The target is a regulatory protein from Gordoniaceae.

Target sequence: MRLKIDTATTRHLVTKEPEPKTNFDTGGAKLDPVTGLAQYGVQLLALDESGGEIITVTVAGDPKLTVTQQVTVTGLVAIPWSQGDRSGVAFRADSIVPADTATAGRQK

Starting minibinder sequence: SSSSSSAASAEAFARAGREFLRELLRTGKTKFSPDELREILEEAAEKSEDKGAMRAFVNFILSILFGSSS

A model of the two together, with the target as the first chain:
């Protein structure tokens, strides 16, 4: 089951440098089964008038984000999982990009 | 092109943000009320070496929590 998360009224801040995800059993990189790209974990602080929540969101490919950067998250879903005695909620997004894209970093 | 001045301001803001995030993550919590966030902002502000940049970061966070439509 995938639960769609409304992000229209929420601001997201990067809390840590994105890191490539690894398969614990093999030590190899986790790959997105659709795109074949390495999966990256992006930890975000989601902020709105109710307060804040830290979530870790998986995206395919390196989003190239830095700590404290405000981002726009597209296609955010929550995916409940269970494996043996462990369970949790995984978050996935189609993309995570800097929210202030009007300031291009390529300008001289 | 005045990019070096802009980079210095952005760097100071990012440093203030990292100080706040360090305090926030130190709690080990994943959910925070607006009052808890305010306390963490105040703690980070007490420790900050650049009070101006920290004030700007604090105002940014508080505007998200309290500043809509007023």
């Amino acid at each position: 089951m995938r639960l769609k998360i409304d992000t229209a009224t929420t601001r997201h801040l990067v809390t840590k440098e994105p890191e490539p995800k690894t398969n614990f059993d093999t030590g190899g990189a986790k790959l997105d089964p659709v795109t074949g790209l390495a999966q990256y974990g992006v930890q975000l602080l989601a902020l709105d008038e109710s307060g804040g929540e830290i979530i870790t969101v998986t995206v395919a490919g390196d989003p190239k984000l830095t700590v404290t950067q405000q981002v726009t998250v597209t296609g955010l879903v929550a995916i409940p999982w269970s494996q043996g005695d462990r369970s949790g909620v995984a978050f996935r997004a189609d993309s995570i990009v800097p929210a202030d894209t009007a300031t291009a970093g390529r300008q001289k | 092109s005045s990019s070096s001045s802009s980079a210095a301001s952005a760097e100071a803001f990012a440093r203030a943000g990292r100080e706040f995030l360090r305090e926030l993550l130190r709690t080990g919590k994943t959910k925070f009320s607006p009052d808890e966030l305010r306390e963490i902002l105040e703690e980070a502000a007490e420790k900050s070496e650049d009070k101006g940049a920290m004030r700007a970061f604090v105002n940014f966070i508080l505007s998200i929590l309290f500043g809509s439509s007023s």

Every structure and every effect on binding described here is predicted by computation, not measured.

What does A14M+L37R+S68N do to the starting binder, our first reference? It is predicted to weaken binding greatly, and no reliable pose emerges. In the reference, binder Leu37 in helix 2 rests against target Gly51, while Ala14 in helix 1 only grazes target Thr68 and loop residue Ser68 has no lasting contact. Burying charged arginine against a glycine is a plausible cost, though no substitution is tested alone.

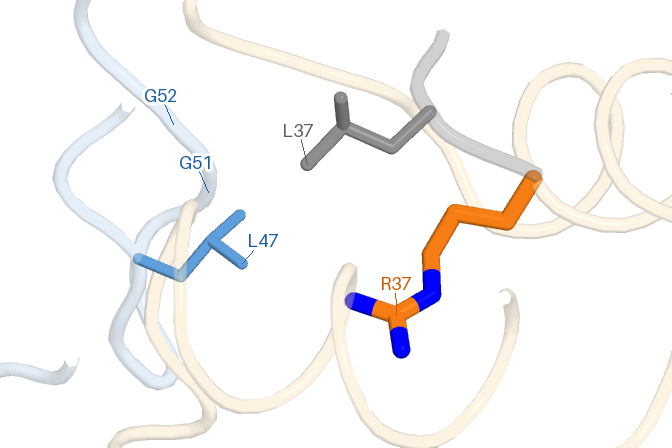
L37R, laid onto the reference pose near target Leu47, Gly51 and Gly52, with the old side chain gray, the new one orange and target residues blue. These views use one predicted model apiece and draw its polar contacts as dashes; the discussion ignores those that don't recur across predictions.

How does S2D+A14R+G17A, all in helix 1, compare? Predicted binding is essentially unchanged, so the reference stays. The methyl group of binder Ala17 meets target Thr68, which glycine only brushed, but binder Arg18 loses its packing against target Val67. Arg14 remains peripheral and Asp2 makes no steady contact.

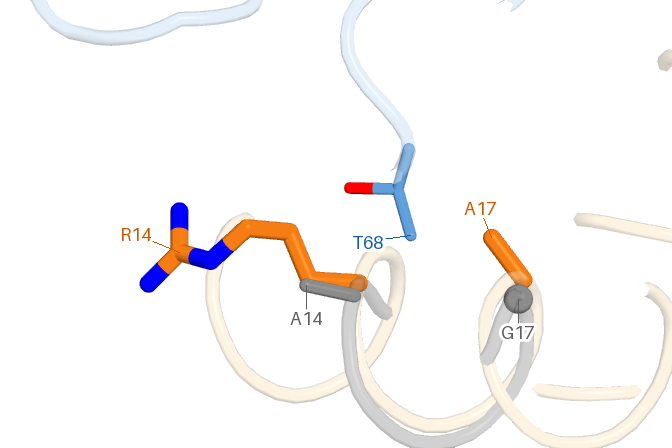
G17A and A14R beside target Thr68.

What follows from L21I+L25K+F32Y+L65E? The design is predicted to weaken binding and is set aside. In helix 1, binder Ile21 keeps leucine's contacts, and Lys25 gains hydrogen bonds to target Gln43 and the Thr15 backbone. Loop residue Tyr32 keeps its backbone bond to target Gly52 but no longer packs against it. In helix 3, Glu65 gives up target Gly51 and lies near Asp48, where like charges may repel. Binder Phe60 also loses target Leu13, and Arg18 loses Val67. The new hydrogen bonds apparently cannot offset these losses.

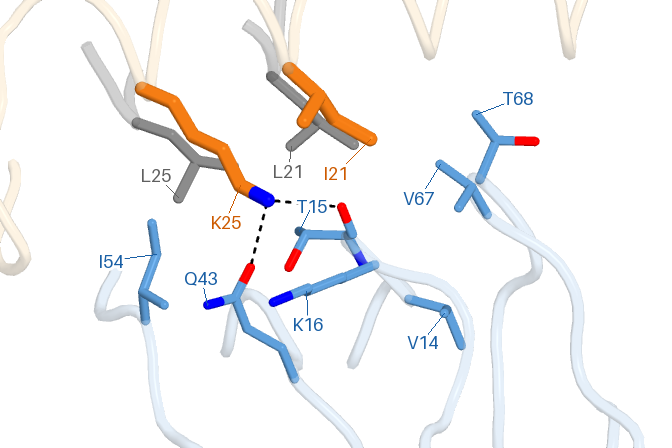
L21I and L25K near target Thr15, Gln43, Ile54 and Thr68.

And what about S4E+L25F+D35Y+L65V? This combination is predicted to strengthen binding and becomes the reference. Binder Phe25 lays its ring against target Thr15 and Ile54, which leucine barely reached, and the smaller Val65 still packs against target Gly51. Glu4 in helix 1 and Tyr35 in helix 2 make no steady contact, while binder Arg18 and Leu21 lose their packing against target Val67 and Thr68, respectively. Fuller nonpolar coverage may help, but the gain belongs to the set.

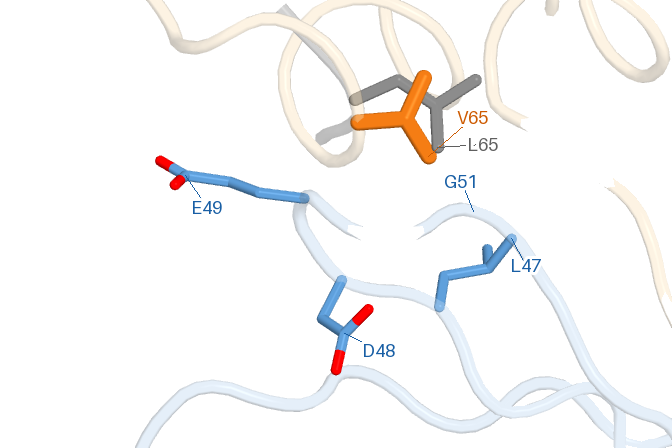
L65V beside target Leu47, Asp48, Glu49 and Gly51.

How does the binder respond to K31M+F32V+L37Y+F60L? Binding is predicted to weaken sharply, with no dependable pose, and the design is dropped. In the reference, binder Lys31 lies against target Glu53, Phe32 against Ile54, Leu37 against Gly51, and helix 3's Phe60 against Leu13 and Gln70. Removing a charge, shrinking two aromatic side chains and enlarging Leu37 probably disturbs too much of this fit at once.

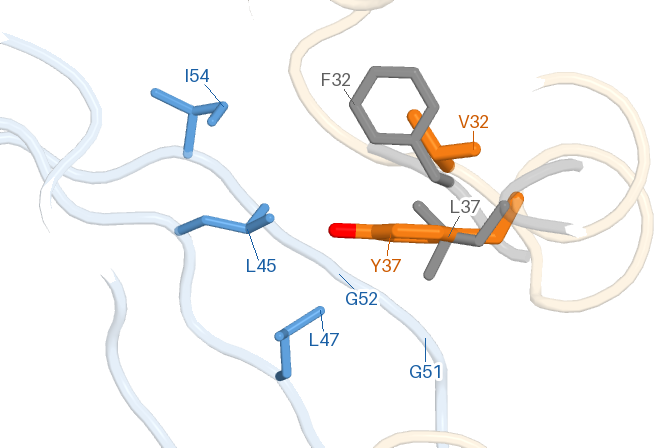
L37Y and F32V near target Leu45, Leu47, Gly51, Gly52 and Ile54.

What happens with S3A+A8V+F25L+G52E? The prediction is about level, and the reference is kept. Restored binder Leu25 only skims target Thr15 and Ile54, but Leu21 regains target Thr68. The other substitutions, in helices 1 and 3, make no steady contact. This cautions against crediting Phe25 alone for the earlier gain.

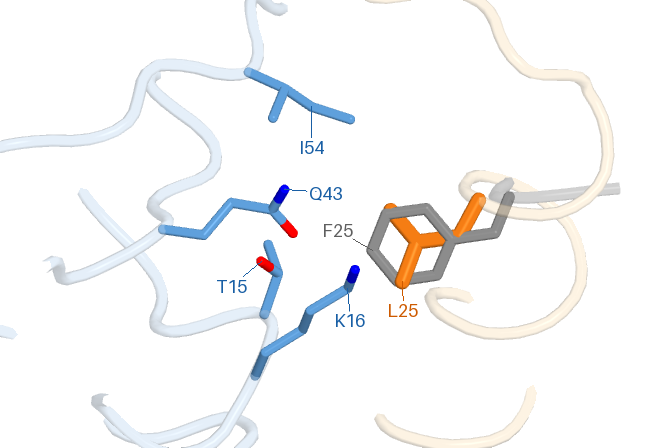
F25L near target Thr15, Lys16, Gln43 and Ile54.

Where does A14L+L24A+V65R leave the design? It is predicted to weaken binding severely and is not kept. Binder Leu24 in helix 1 packed against target Leu45 and Ile54, and alanine reaches neither. Arg65 trades target Gly51 for packing and backbone hydrogen bonds with Asp48 and Glu49, while Leu14 stays marginal. The likeliest reading is that polar contacts with this loop cannot replace nonpolar packing on the strands.

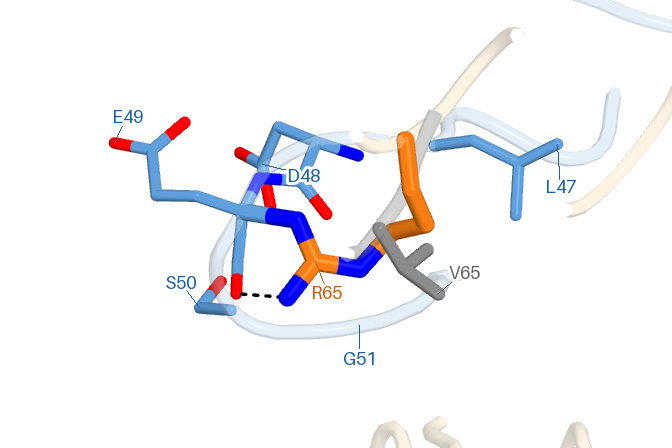
V65R beside target Asp48, Glu49 and Gly51.

What is the effect of R18N+F25H+P34L? It is predicted to weaken binding, so the reference stands. Binder Asn18 is as peripheral as the arginine was. His25 keeps target Thr15, adds Lys16 and hydrogen-bonds to Gln43, but leaves Ile54. Leu34 in helix 2 adds target Glu49 to proline's contacts with Ser50 and Gly51, while binder Val65 loses Gly51. Losing ring contact with Ile54, or proline's rigidity, may outweigh the additions.

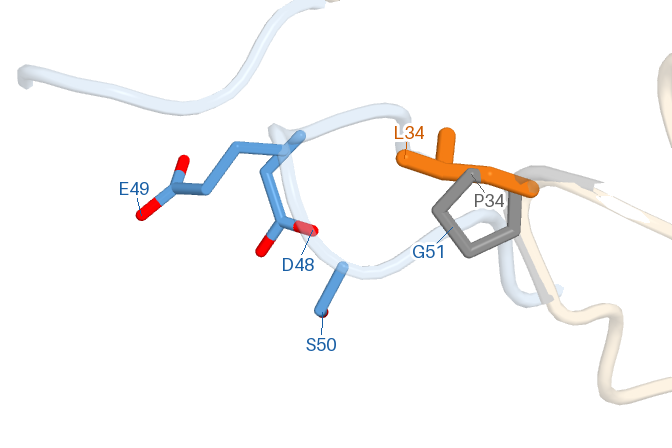
P34L beside target Asp48, Glu49, Ser50 and Gly51.

How does R18H+F20L+K29M+V65S fare? A large weakening of binding is predicted, and the design is discarded. Binder Phe20 in helix 1 covered target Leu45, but leucine has no steady contact, and binder Leu24 loses both Leu45 and Ile54. Ser65 no longer packs against target Gly51, and Phe60 loses Gln70. Loop residue Met29 stays marginal. New contacts, including binder His18 with target Val67 and Phe57 with Thr68, suggest a shifted binder that neglects the hydrophobic patch.

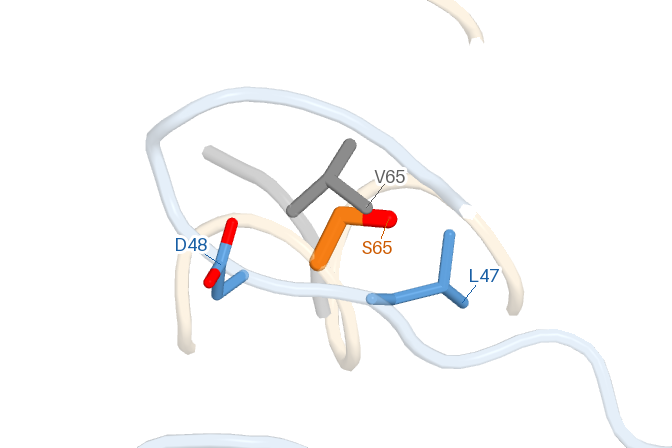
V65S near target Leu47 and Asp48, with the old binder laid onto the new pose.

What comes of L24M+K31E+F60Y+I64Q? These substitutions are predicted to weaken binding and are not carried forward. Binder Met24 preserves leucine's contacts, but Glu31 puts a negative charge beside target Glu53. In helix 3, Tyr60 hydrogen-bonds to target Gln70 but loses Leu13, and Gln64 hydrogen-bonds to target Arg11 but loses isoleucine's contact with Leu47. Charge repulsion and lost nonpolar packing are both plausible costs.

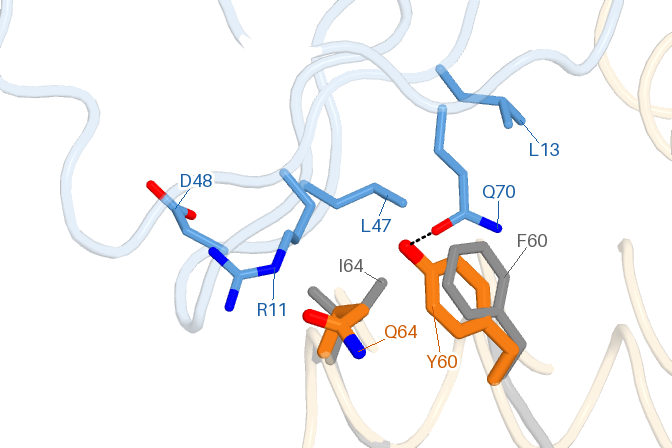
I64Q and F60Y near target Arg11, Leu13, Leu47 and Gln70.

What does E42R+E46R+G52K+S68P do? It is predicted to strengthen binding and becomes the reference. None of these binder positions, in helix 2, helix 3 and the tail, steadily touches the target before or after, so contacts do not explain the gain. Added positive charge might suit target Asp48, Glu49 and Glu53 from a distance, or the binder's fold might be steadier.

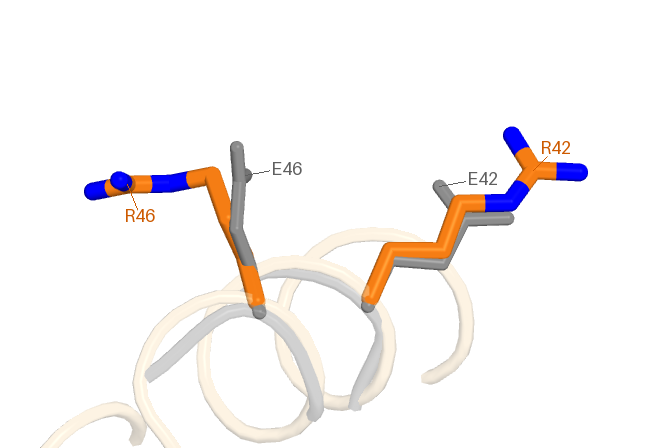
E42R and E46R, with no target residue close enough to be drawn.

How about S2P+S5E+S70Q, at the binder's two ends? Binding is predicted to strengthen, and this design takes over as the reference. Neither the old serines nor their replacements hold any target contact. Proline and glutamate often suit the start of a helix, so an effect on the binder's own structure is possible.

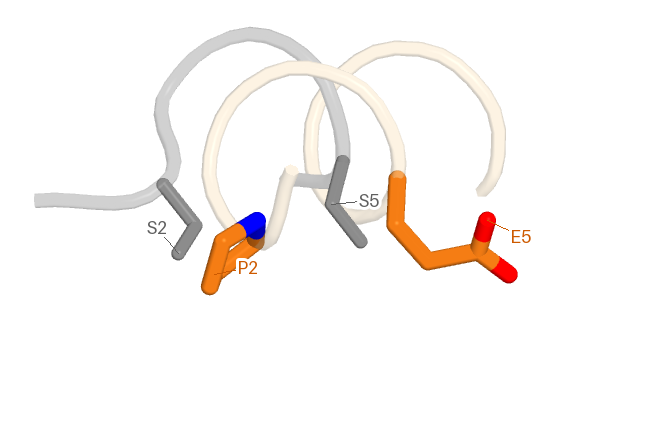
S2P and S5E, with no target residue near enough to show.

What results from L24F+F32L+L37E? The design is predicted to weaken binding drastically, yields no trustworthy pose and is rejected. In the reference, binder Leu24 and Phe32 share target Ile54, and Leu37 sits against Gly51. Exchanging large and small side chains may spoil that fit, and glutamate would place a charge where leucine packed.

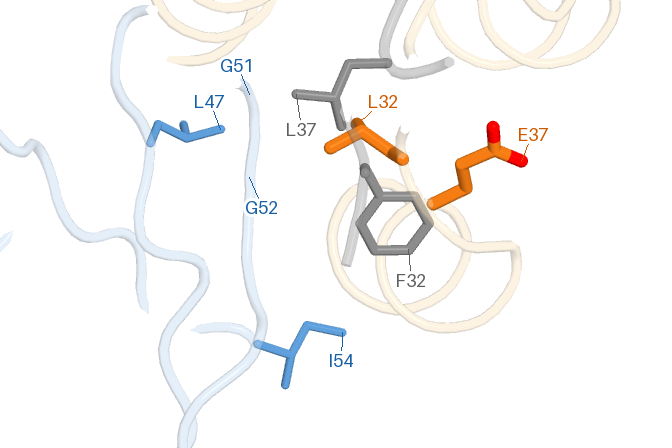
F32L and L37E, laid onto the reference pose near target Leu47, Gly51, Gly52 and Ile54.

How does S6A+K31R+S33T affect binding? Little change is predicted, and the reference remains. Binder Arg31 keeps lysine's packing against target Glu53 and adds a salt bridge, perhaps too exposed to water to contribute much. Loop residue Thr33, like serine, just brushes target Ser50 and Gly51, and Ala6 in helix 1 makes no steady contact.

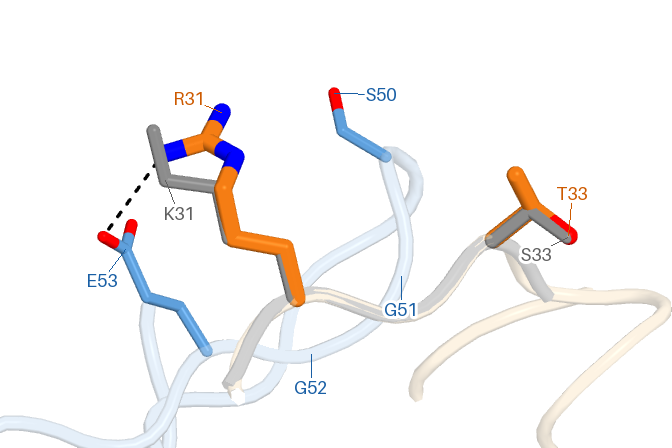
K31R and S33T beside target Ser50, Gly51, Gly52 and Glu53.

And what of A7G+A8V+K31R+S48A? Predicted binding holds about steady, so nothing is adopted. Binder Arg31 packs against target Glu53 without a salt bridge here, suggesting that the bridge is not dependable. The substitutions in helix 1 and at loop position 48 make no lasting contact, and binder Val65 slips off target Gly51.

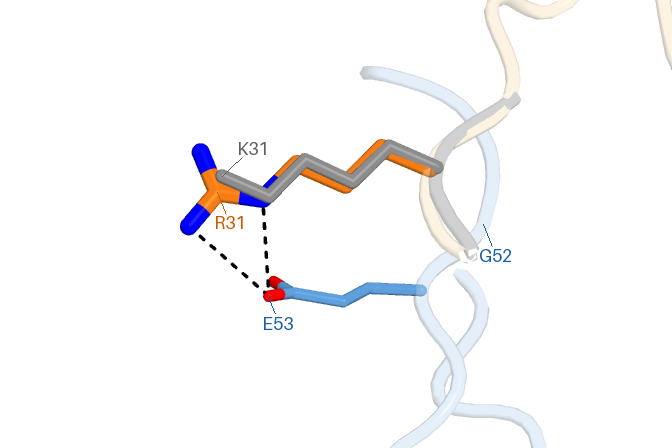
K31R beside target Gly52 and Glu53.

What happens with L21S+L37I+I64V+V65A? It is predicted to weaken binding greatly and is not retained. Binder Ser21 barely reaches target Thr15, which leucine covered, and Ile37 loses target Gly51. Val64 keeps target Arg11 and Leu47, while Ala65 moves from Gly51 to Leu47. Binder Leu24 also loses target Leu45. Smaller or differently branched side chains probably loosen the interface in several places.

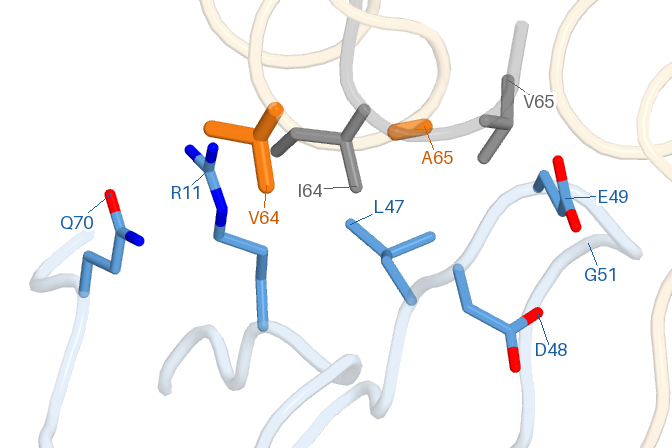
I64V and V65A near target Arg11, Leu47 and Gly51.

The best design overall is the reference reached with S2P+S5E+S70Q, which also carries S4E+L25F+D35Y+L65V and E42R+E46R+G52K+S68P. It is predicted to bind much more strongly than the start, with a confidently modelled interface.

Final sequence: SPSEESAASAEAFARAGREFLRELFRTGKTKFSPYELREILREAARKSEDKKAMRAFVNFILSIVFGPSQ

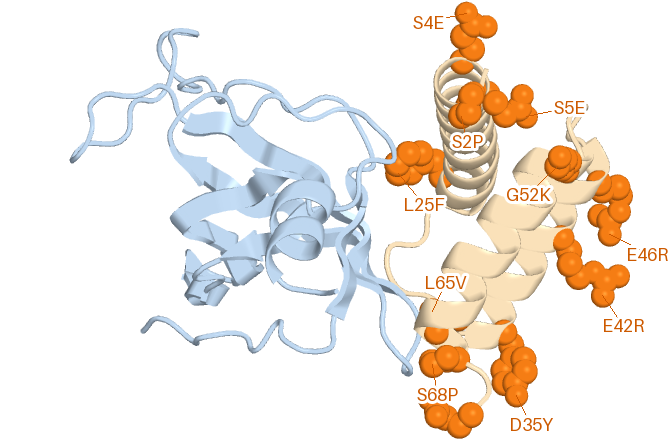
The final complex, with the target pale blue, the binder pale orange and side chains that differ from the start as orange spheres.

The predictions favor a largely nonpolar interface, although grouped substitutions leave individual contributions uncertain. Binder Phe20, Leu21, Leu24 and Phe25 cover target Leu45, Thr15 and Ile54, with leucine also tolerated at 25. Binder Thr30 and Phe32 form backbone hydrogen bonds with target Ile54 and Gly52, while Phe32's ring packs against Ile54 and lysine or arginine at 31 faces Glu53. Binder Pro34, Leu37 and Val65 surround target Gly51, and Phe60 and Ile64 cover target Leu13, Gln70, Arg11 and Leu47.

The predictions disfavor designs that shrink binder positions 20, 21 or 24, replace Leu37 or Phe32, put acids at 31 or 65, or trade nonpolar packing for hydrogen bonds. With that interface preserved, they also favor some changes away from it, in the binder's outer helix positions and ends.